The target is an HTH hxlR-type domain-containing protein.

Target sequence: MPRIRHERFDCSPGCTVEGTLRYIDGKWKGVVLYHLLESTLRFNEIRRRIPNCTQRMLTNQLREMEADGLIARKVYAEVPPKVEYSLTQRGKSLEPVVTALKAWGDANVTIDPQRSQAAA

Starting binder sequence: GNEEKYEEKLAIAEKRNGMPFEELLAMYMAANKDSEEAKKKMISYFKKELPKLESEEDIVEFFENVLYNVKVFLESQ

Predicted complex (target, then binder):
Amino acid sequence: MPRIRHERFDCSPGCTVEGTLRYIDGKWKGVVLYHLLESTLRFNEIRRRIPNCTQRMLTNQLREMEADGLIARKVYAEVPPKVEYSLTQRGKSLEPVVTALKAWGDANVTIDPQRSQAAA
Amino acid sequence: GNEEKYEEKLAIAEKRNGMPFEELLAMYMAANKDSEEAKKKMISYFKKELPKLESEEDIVEFFENVLYNVKVFLESQ
Repeated sequence: MPRIRHERFDCSPGCTVEGTLRYIDGKWKGVVLYHLLESTLRFNEIRRRIPNCTQRMLTNQLREMEADGLIARKVYAEVPPKVEYSLTQRGKSLEPVVTALKAWGDANVTIDPQRSQAAA
Repeated sequence: GNEEKYEEKLAIAEKRNGMPFEELLAMYMAANKDSEEAKKKMISYFKKELPKLESEEDIVEFFENVLYNVKVFLESQ
């Protein structure tokens, strides 16, 4: 169920901006969305693209994103089981938002070389 | 040979993940109606793939990934 239609934002004009940010808040949700824009990925493939993200952290973020209707999880009963993640139509509709965030970040966010070394 | 490499690498994976392989197998069997055939297939998969991995990081990641997928599969049952 989409959270925006279910929740009422009792606030000034622009409060839907705050509501939107809640879908991509947390450390890794925007980055996960970014990587899923081009392809369906397995859990390990997502994790390798975000090297500072522990398995527990990524698991929690993916479950929240699935609950928000942004991603779909597909489970295949093979040996071992295979799990894939892809964007839903709702998740895909965030592409302009993620693209704008990345463009602004590329121009304005300073990356700490010491902290980004484990991520590179 | 391969049996010695398998046992050594499995021990590394178990220690670093803090979980015995038998626990992973129990979860997998639970997801497969306690099938002994499913258990044997998972053991065969580990015996085939684990010796191919050279670094501890790859060995640990292999175990973690299979465990993650088994847990998700179990939840989907």

All structures and binding outcomes described here are computed predictions, not measurements.

## Variant 1: K41Q, F73H, L74A

Swapping K41Q, F73H and L74A into the starting binder, the first incumbent, is predicted to be harmful. Q41 rests against target V79 as the lysine does, and H73 inherits the phenylalanine's contacts with target V75, A77 and P81. Position 74 makes no lasting contact in either form. A more polar ring may suit this nonpolar patch less well, but the unchanged contacts do not explain the loss.

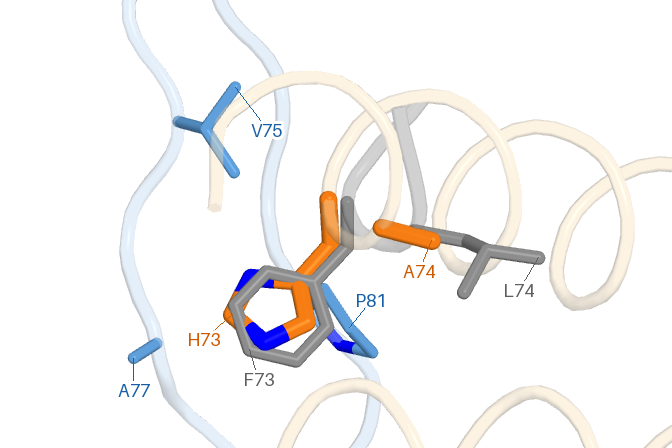
F73H and L74A beside target V75, A77 and P81, with old side chains in gray, new ones in orange and target residues in blue. Only one of the repeated predictions is pictured each time, with dashes for its possible hydrogen bonds; the text counts only contacts that most of the models share.

## Variant 2: Y68H, F73H, L74A

With Y68H, F73H and L74A, the binder underperforms in silico. Y68, in its fourth helix, lies against target F43 and T59 and hydrogen-bonds to target Y85. The shorter histidine keeps F43 and Y85 but loses T59, while H73 loses target V75. A new hydrogen bond from binder N65 to the backbone of target N44 apparently cannot offset the thinner packing.

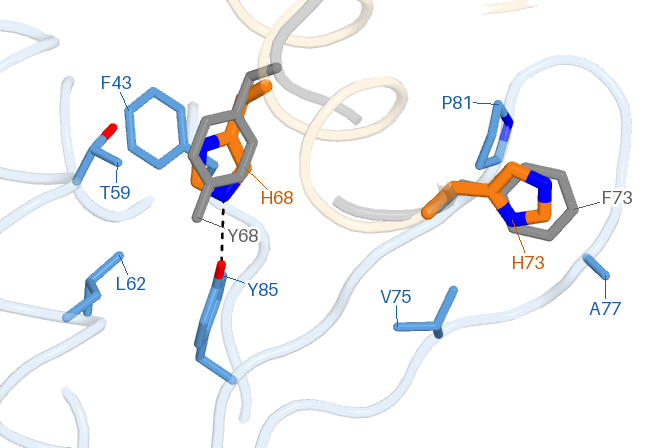
Y68H and F73H with target F43, T59, Y85, V75, A77 and P81.

## Variant 3: N2S, K41Q, F73H

The combination of N2S, K41Q and F73H is predicted to be harmful. Position 2, in the first helix, has no persistent contact, and Q41 and H73 keep their predecessors' partners. F73H is common to every variant so far, which makes it a suspect, although it has not been tested alone.

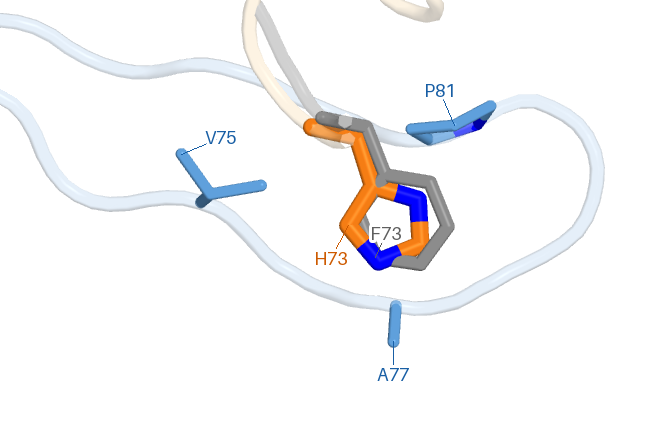
F73H next to target V75, A77 and P81.

## Variant 4: E61Q, V66E, F73Y

E61Q, V66E and F73Y together underperform in silico, and the binder shifts on the target. Neutral Q61 cannot keep the salt bridge to target R48 and instead meets target R56 and T59, with a hydrogen bond to N60. E66 leaves target P80 and only grazes P81, which Y73 no longer reaches.

In the new pose, binder D58 and E64 pair with target R56 and R63, respectively, and binder N32 meets target A77. However, binder M42 loses target P80, and binder Y68 loses target F43 and T59. The added charge pairs seem a poor exchange for that packing.

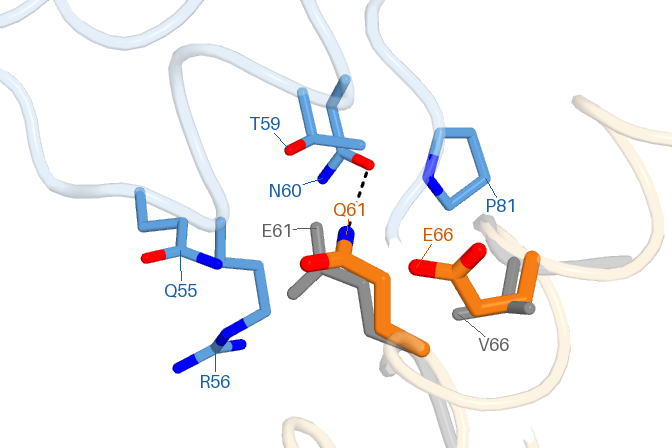
E61Q and V66E near target R56, T59, N60 and P81, with the old binder laid onto the new pose.

## Variant 5: K41V, N69Q, F73M

K41V, N69Q and F73M are predicted to be very harmful, leaving no reliable binding pose. In the incumbent, N69 hydrogen-bonds to the backbone of target P81 and nestles against P81 and V83. Glutamine offers the same amide on a longer arm, which could spoil that geometry. The other swaps also alter contacts with the target's V79–P81 loop and may share the blame.

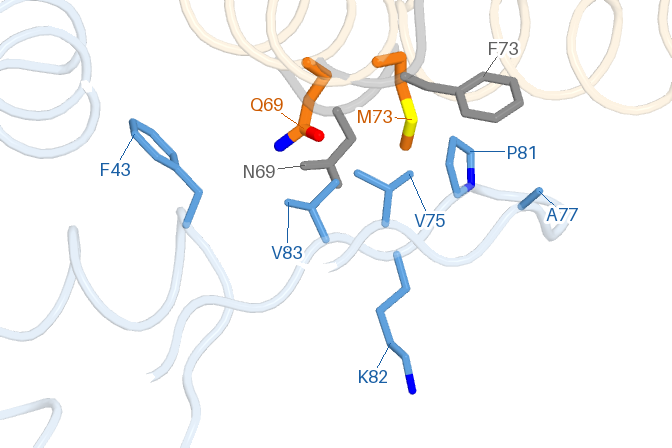
N69Q and F73M with target V75, A77, P81 and V83.

## Variant 6: Y45K, N69Y, F73V

The variant carrying Y45K, N69Y and F73V underperforms severely in silico and cannot be placed with confidence. It removes the binder's aromatic rings from target P80 and P81 and puts a bulky ring where N69 bonds to the target backbone. Proline stacks well against aromatic side chains, so lost packing and crowding are both plausible causes.

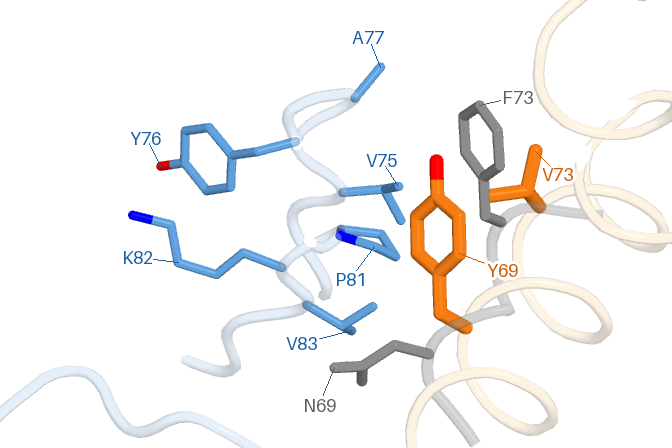
N69Y and F73V near target V75, A77, P81 and V83.

## Variant 7: Y68H, F73H

On their own, Y68H and F73H are still predicted to be harmful. H68 again keeps target F43 and its hydrogen bond to Y85 while losing T59, and H73 retains target V75, A77 and P81. The comparison with variant 2 shows that the pair falls short even without L74A, but does not separate the two histidines.

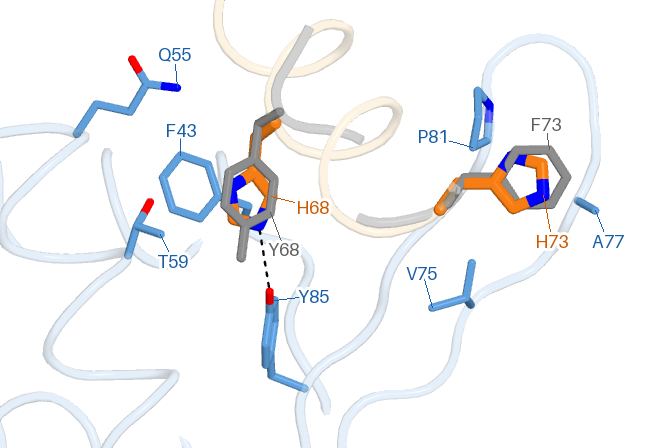
Y68H and F73H with target F43, T59, Y85, V75 and P81.

## Variant 8: Y68S, S76P

The prediction for Y68S with S76P is a large, harmful change, and no dependable pose emerges. Serine is probably too short to span target F43, T59 and Y85 as the tyrosine does. S76 only brushes target V75, but proline lacks a backbone amide hydrogen and may distort the end of the binder's fourth helix.

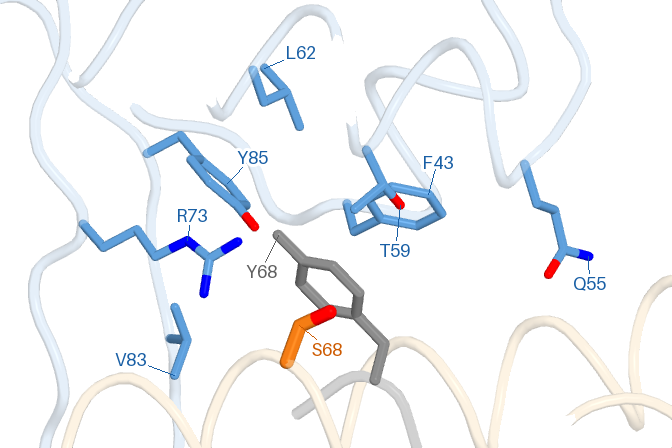
Y68S among target F43, T59 and Y85.

## Variant 9: D34G, Y68H, V72A

D34G, Y68H and V72A outperform the incumbent in silico. This time H68 packs against both target F43 and T59, and it hydrogen-bonds to T59 as well as Y85. Histidine suits such a mixed site, with a flat face for packing and ring nitrogens for the hydroxyl groups. A72 keeps the valine's contacts with target R73 and V83, while position 34, in a loop, makes no stable contact before or after.

The smaller residue one helical turn away may let H68 settle closer, although the absence of F73H also distinguishes this from the earlier H68 variants. All three swaps pass into the new incumbent.

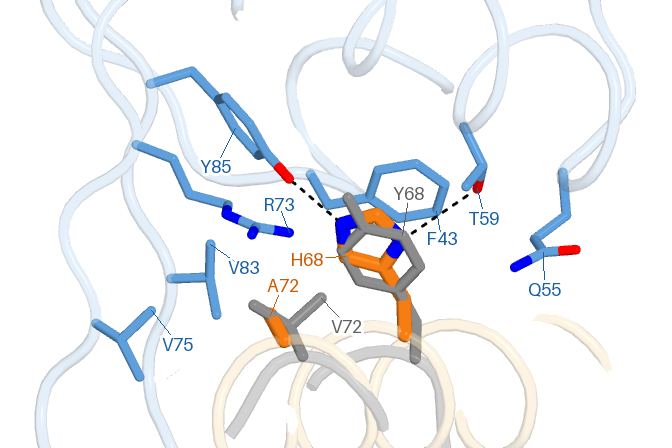
Y68H and V72A against target F43, T59, Y85, R73 and V83.

## Variant 10: E64N, N69Q, V70F

Introducing E64N, N69Q and V70F is predicted to be highly harmful, and the binder finds no convincing pose. In the incumbent, E64 forms a salt bridge with target R47 and touches Q55, while N69 and V70 both sit against target P81. The swaps remove that charge and enlarge both neighbours of the proline, any of which could unseat the helix.

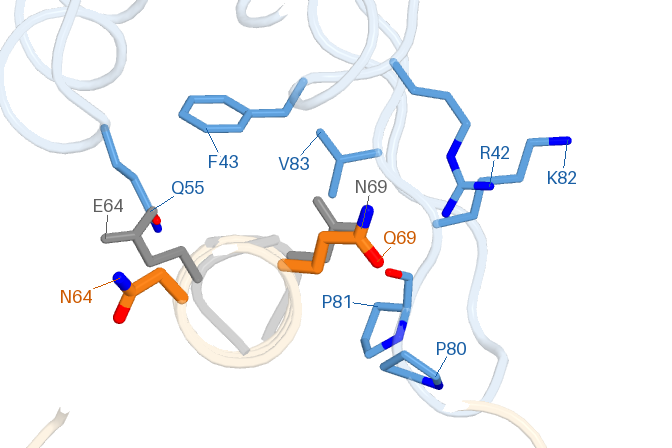
N69Q and E64N near target Q55, P81 and V83.

## Variant 11: M42F, V70F

M42F and V70F underperform by a wide margin in silico. F42, in the third helix, keeps target P80 and adds V79, but F70 scarcely reaches target P81 despite its size. Binder Y28 slides from target P81 to V79, binder V66 loses target P80, and binder E61 loses its salt bridge to target R48. The larger rings appear to disturb the fit around the loop.

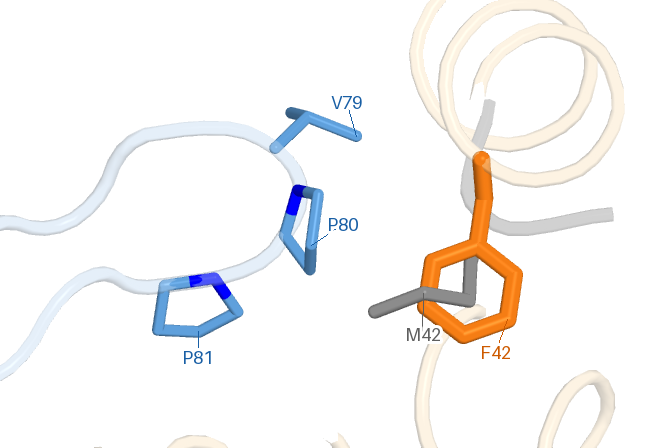
M42F beside target V79, P80 and P81.

## Variant 12: V66L, E75G

The pair V66L and E75G is predicted to be harmful. Leucine preserves the valine's contact with target P80, whereas glycine gives up the glutamate's salt bridges to target R63 and R73. Those lost charge pairs are the likelier explanation, perhaps compounded by glycine's weak preference for helices.

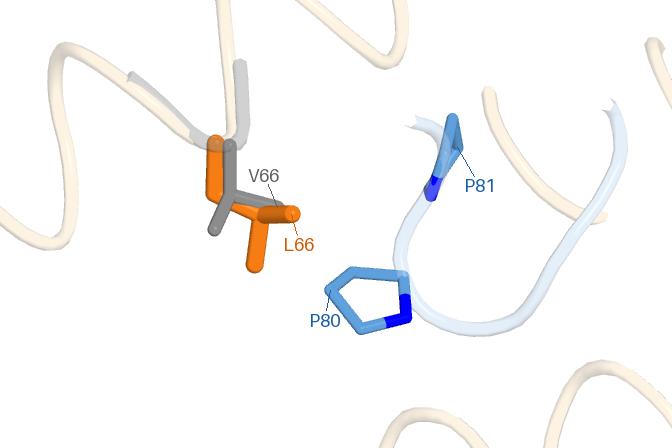
V66L next to target P80 and P81.

## Variant 13: Y45F, E64L, N69K

With Y45F, E64L and N69K, the design underperforms badly in silico and its placement becomes uncertain. F45 retains a ring that could cover target P80, but leucine cannot form a salt bridge with target R47. Lysine replaces the compact amide at target P81 with a long, positive side chain, probably unwelcome on an arginine-rich surface.

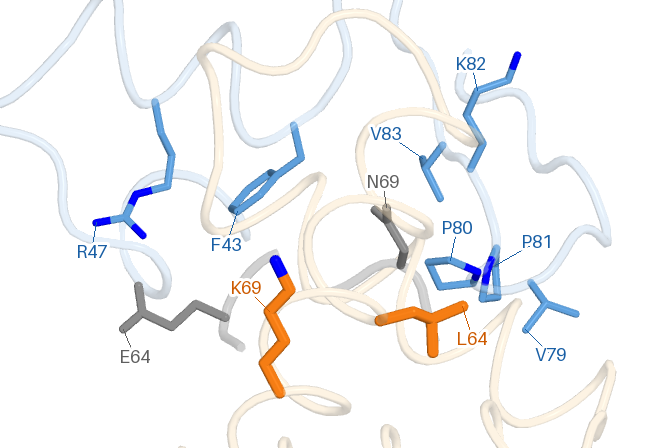
N69K and E64L near target R47, P81 and V83, with the variant laid onto the earlier design's pose.

## Variant 14: Y6F, Y28F, F73E

Y6F, Y28F and F73E are predicted to be harmless, roughly matching the incumbent, which stays in place. Position 6 has no regular target partner. F28, in the second helix, keeps target P81 and gains V79, while E73 keeps target V75 and P81 but loses A77.

Position 73 therefore need not be aromatic or even nonpolar in this setting, so polarity alone is an unlikely explanation for the F73H results. Glutamate may suit the target's positive surface, or F28 may offset a loss.

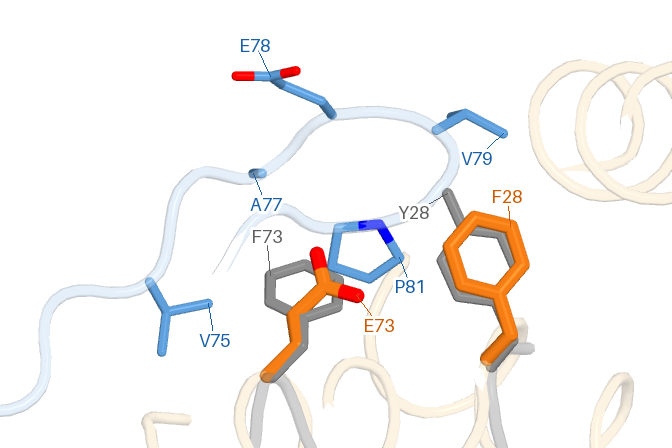
F73E and Y28F with target V75, A77, V79 and P81.

## Variant 15: Y28M, N65F

Y28M with N65F is predicted to be strongly harmful, with no trustworthy pose. Methionine removes the ring that both Y28 and F28 present to target P81. Phenylalanine puts a large nonpolar group where the binder's small, polar N65 meets target N44. Either change could account for the result.

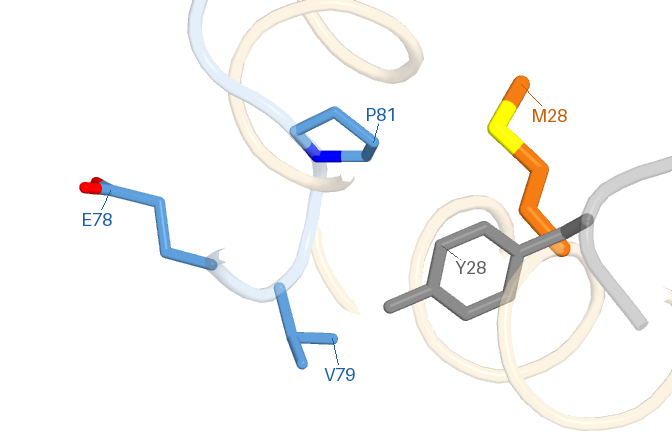
Y28M near target V79 and P81, with the variant laid onto the earlier design's pose.

## Variant 16: M42I, E64V, V70L

In silico, M42I, E64V and V70L fall far short of the incumbent. I42 still contacts target P80. V64 keeps target Q55 but forfeits the salt bridge to R47, and L70, like F70 before it, makes only glancing contact with target P81. Extra bulk at position 70 again appears to fit less well than valine.

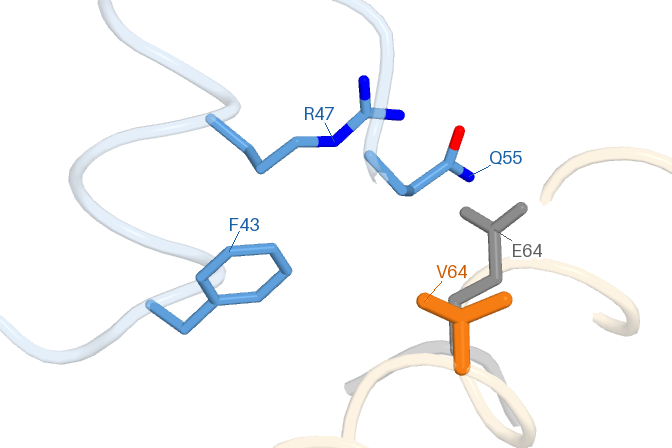
E64V beside target F43, R47 and Q55.

## Variant 17: M42R, A72S, E75P

The swaps M42R, A72S and E75P are predicted to do great harm, and no pose is well supported. Arginine brings a charge to the nonpolar contact with target P80, and serine adds a hydroxyl beside target R73 and V83. Proline removes the salt bridges to target R63 and R73 and may also break the helix.

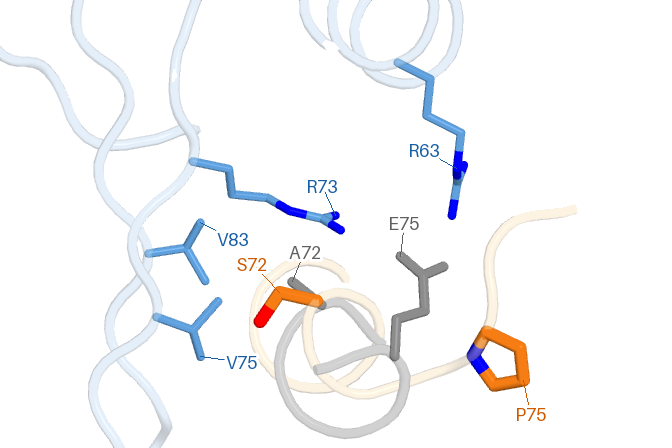
A72S and E75P near target R63, R73 and V83, with the variant laid onto the earlier design's pose.

## Variant 18: Y28L, H68W, E75Q

Y28L, H68W and E75Q underperform heavily in silico, without a credible pose. Leucine takes the ring away from target P81, and glutamine neutralizes the charge facing target R63 and R73. Tryptophan may be too broad to reproduce the histidine's hydrogen bonds to target T59 and Y85.

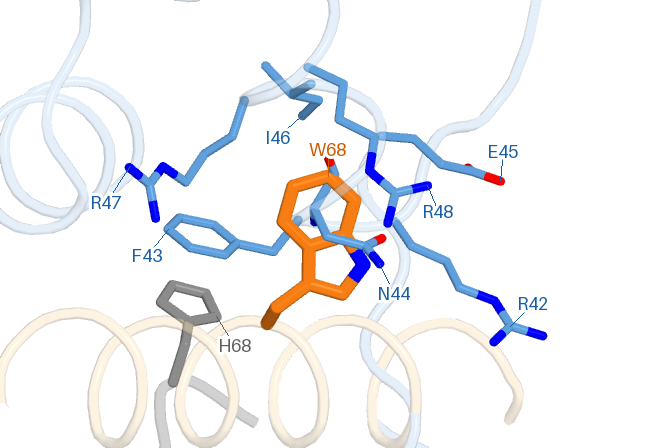
H68W near target F43, N44 and R47, with the variant laid onto the earlier design's pose.

## Variant 19: V66Q, K71E

Together, V66Q and K71E are predicted to be helpful. Q66 maintains the valine's contact with target P80. K71 has no consistent partner, but E71 forms a salt bridge with target R63, which binder E75 also engages. Turning a positive charge negative beside this arginine is the most evident source of the gain, though neither swap is tested alone. Both are carried forward.

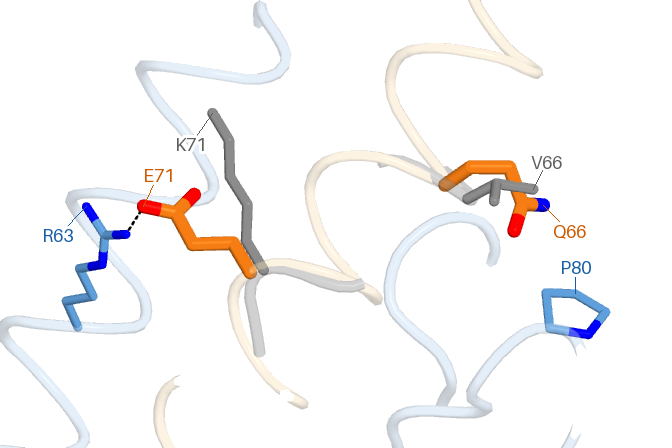
V66Q and K71E with target P80 and R63.

## What the predictions favor

The best design is variant 19, which differs from the start by D34G, V66Q, Y68H, K71E and A72 in place of valine (V72A). It outperforms the starting binder in silico and has a confidently predicted interface.

Final binder sequence: GNEEKYEEKLAIAEKRNGMPFEELLAMYMAANKGSEEAKKKMISYFKKELPKLESEEDIVEFFENQLHNVEAFLESQ

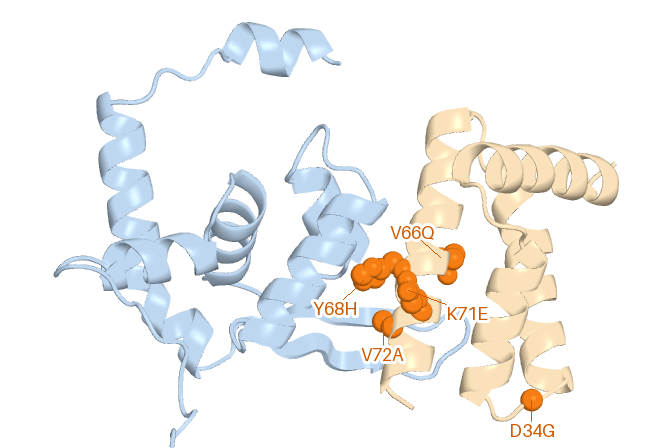
The final complex, with the target in pale blue, the binder in pale orange and the side chains that differ from the start as orange spheres.

The predictions favor a binder that closely surrounds the target's V79–P81 loop. Binder K41 meets target V79; binder M42, Y45 and Q66 meet target P80; and binder Y28, N69, V70 and F73 meet target P81. Position 28 does best with an aromatic ring, 42 with methionine, 69 with a backbone-bonding asparagine and 70 with a compact valine. Position 73 is more permissive, accepting glutamate alongside F28.

Along the fourth helix, the favored arrangement pairs H68, against target F43, T59 and Y85, with a small A72 against target R73 and V83, and keeps N65 beside target N44. Glutamates answer the target's arginines: E61 faces R48, E64 faces R47, E71 faces R63, and E75 faces R63 and R73.

Because the swaps come in groups, the cautions describe recurring patterns rather than isolated effects. The predictions argue against replacing N69 or M42, enlarging V70, removing the ring at 28, placing histidine at 73, neutralizing the interface glutamates or putting proline into the fourth helix.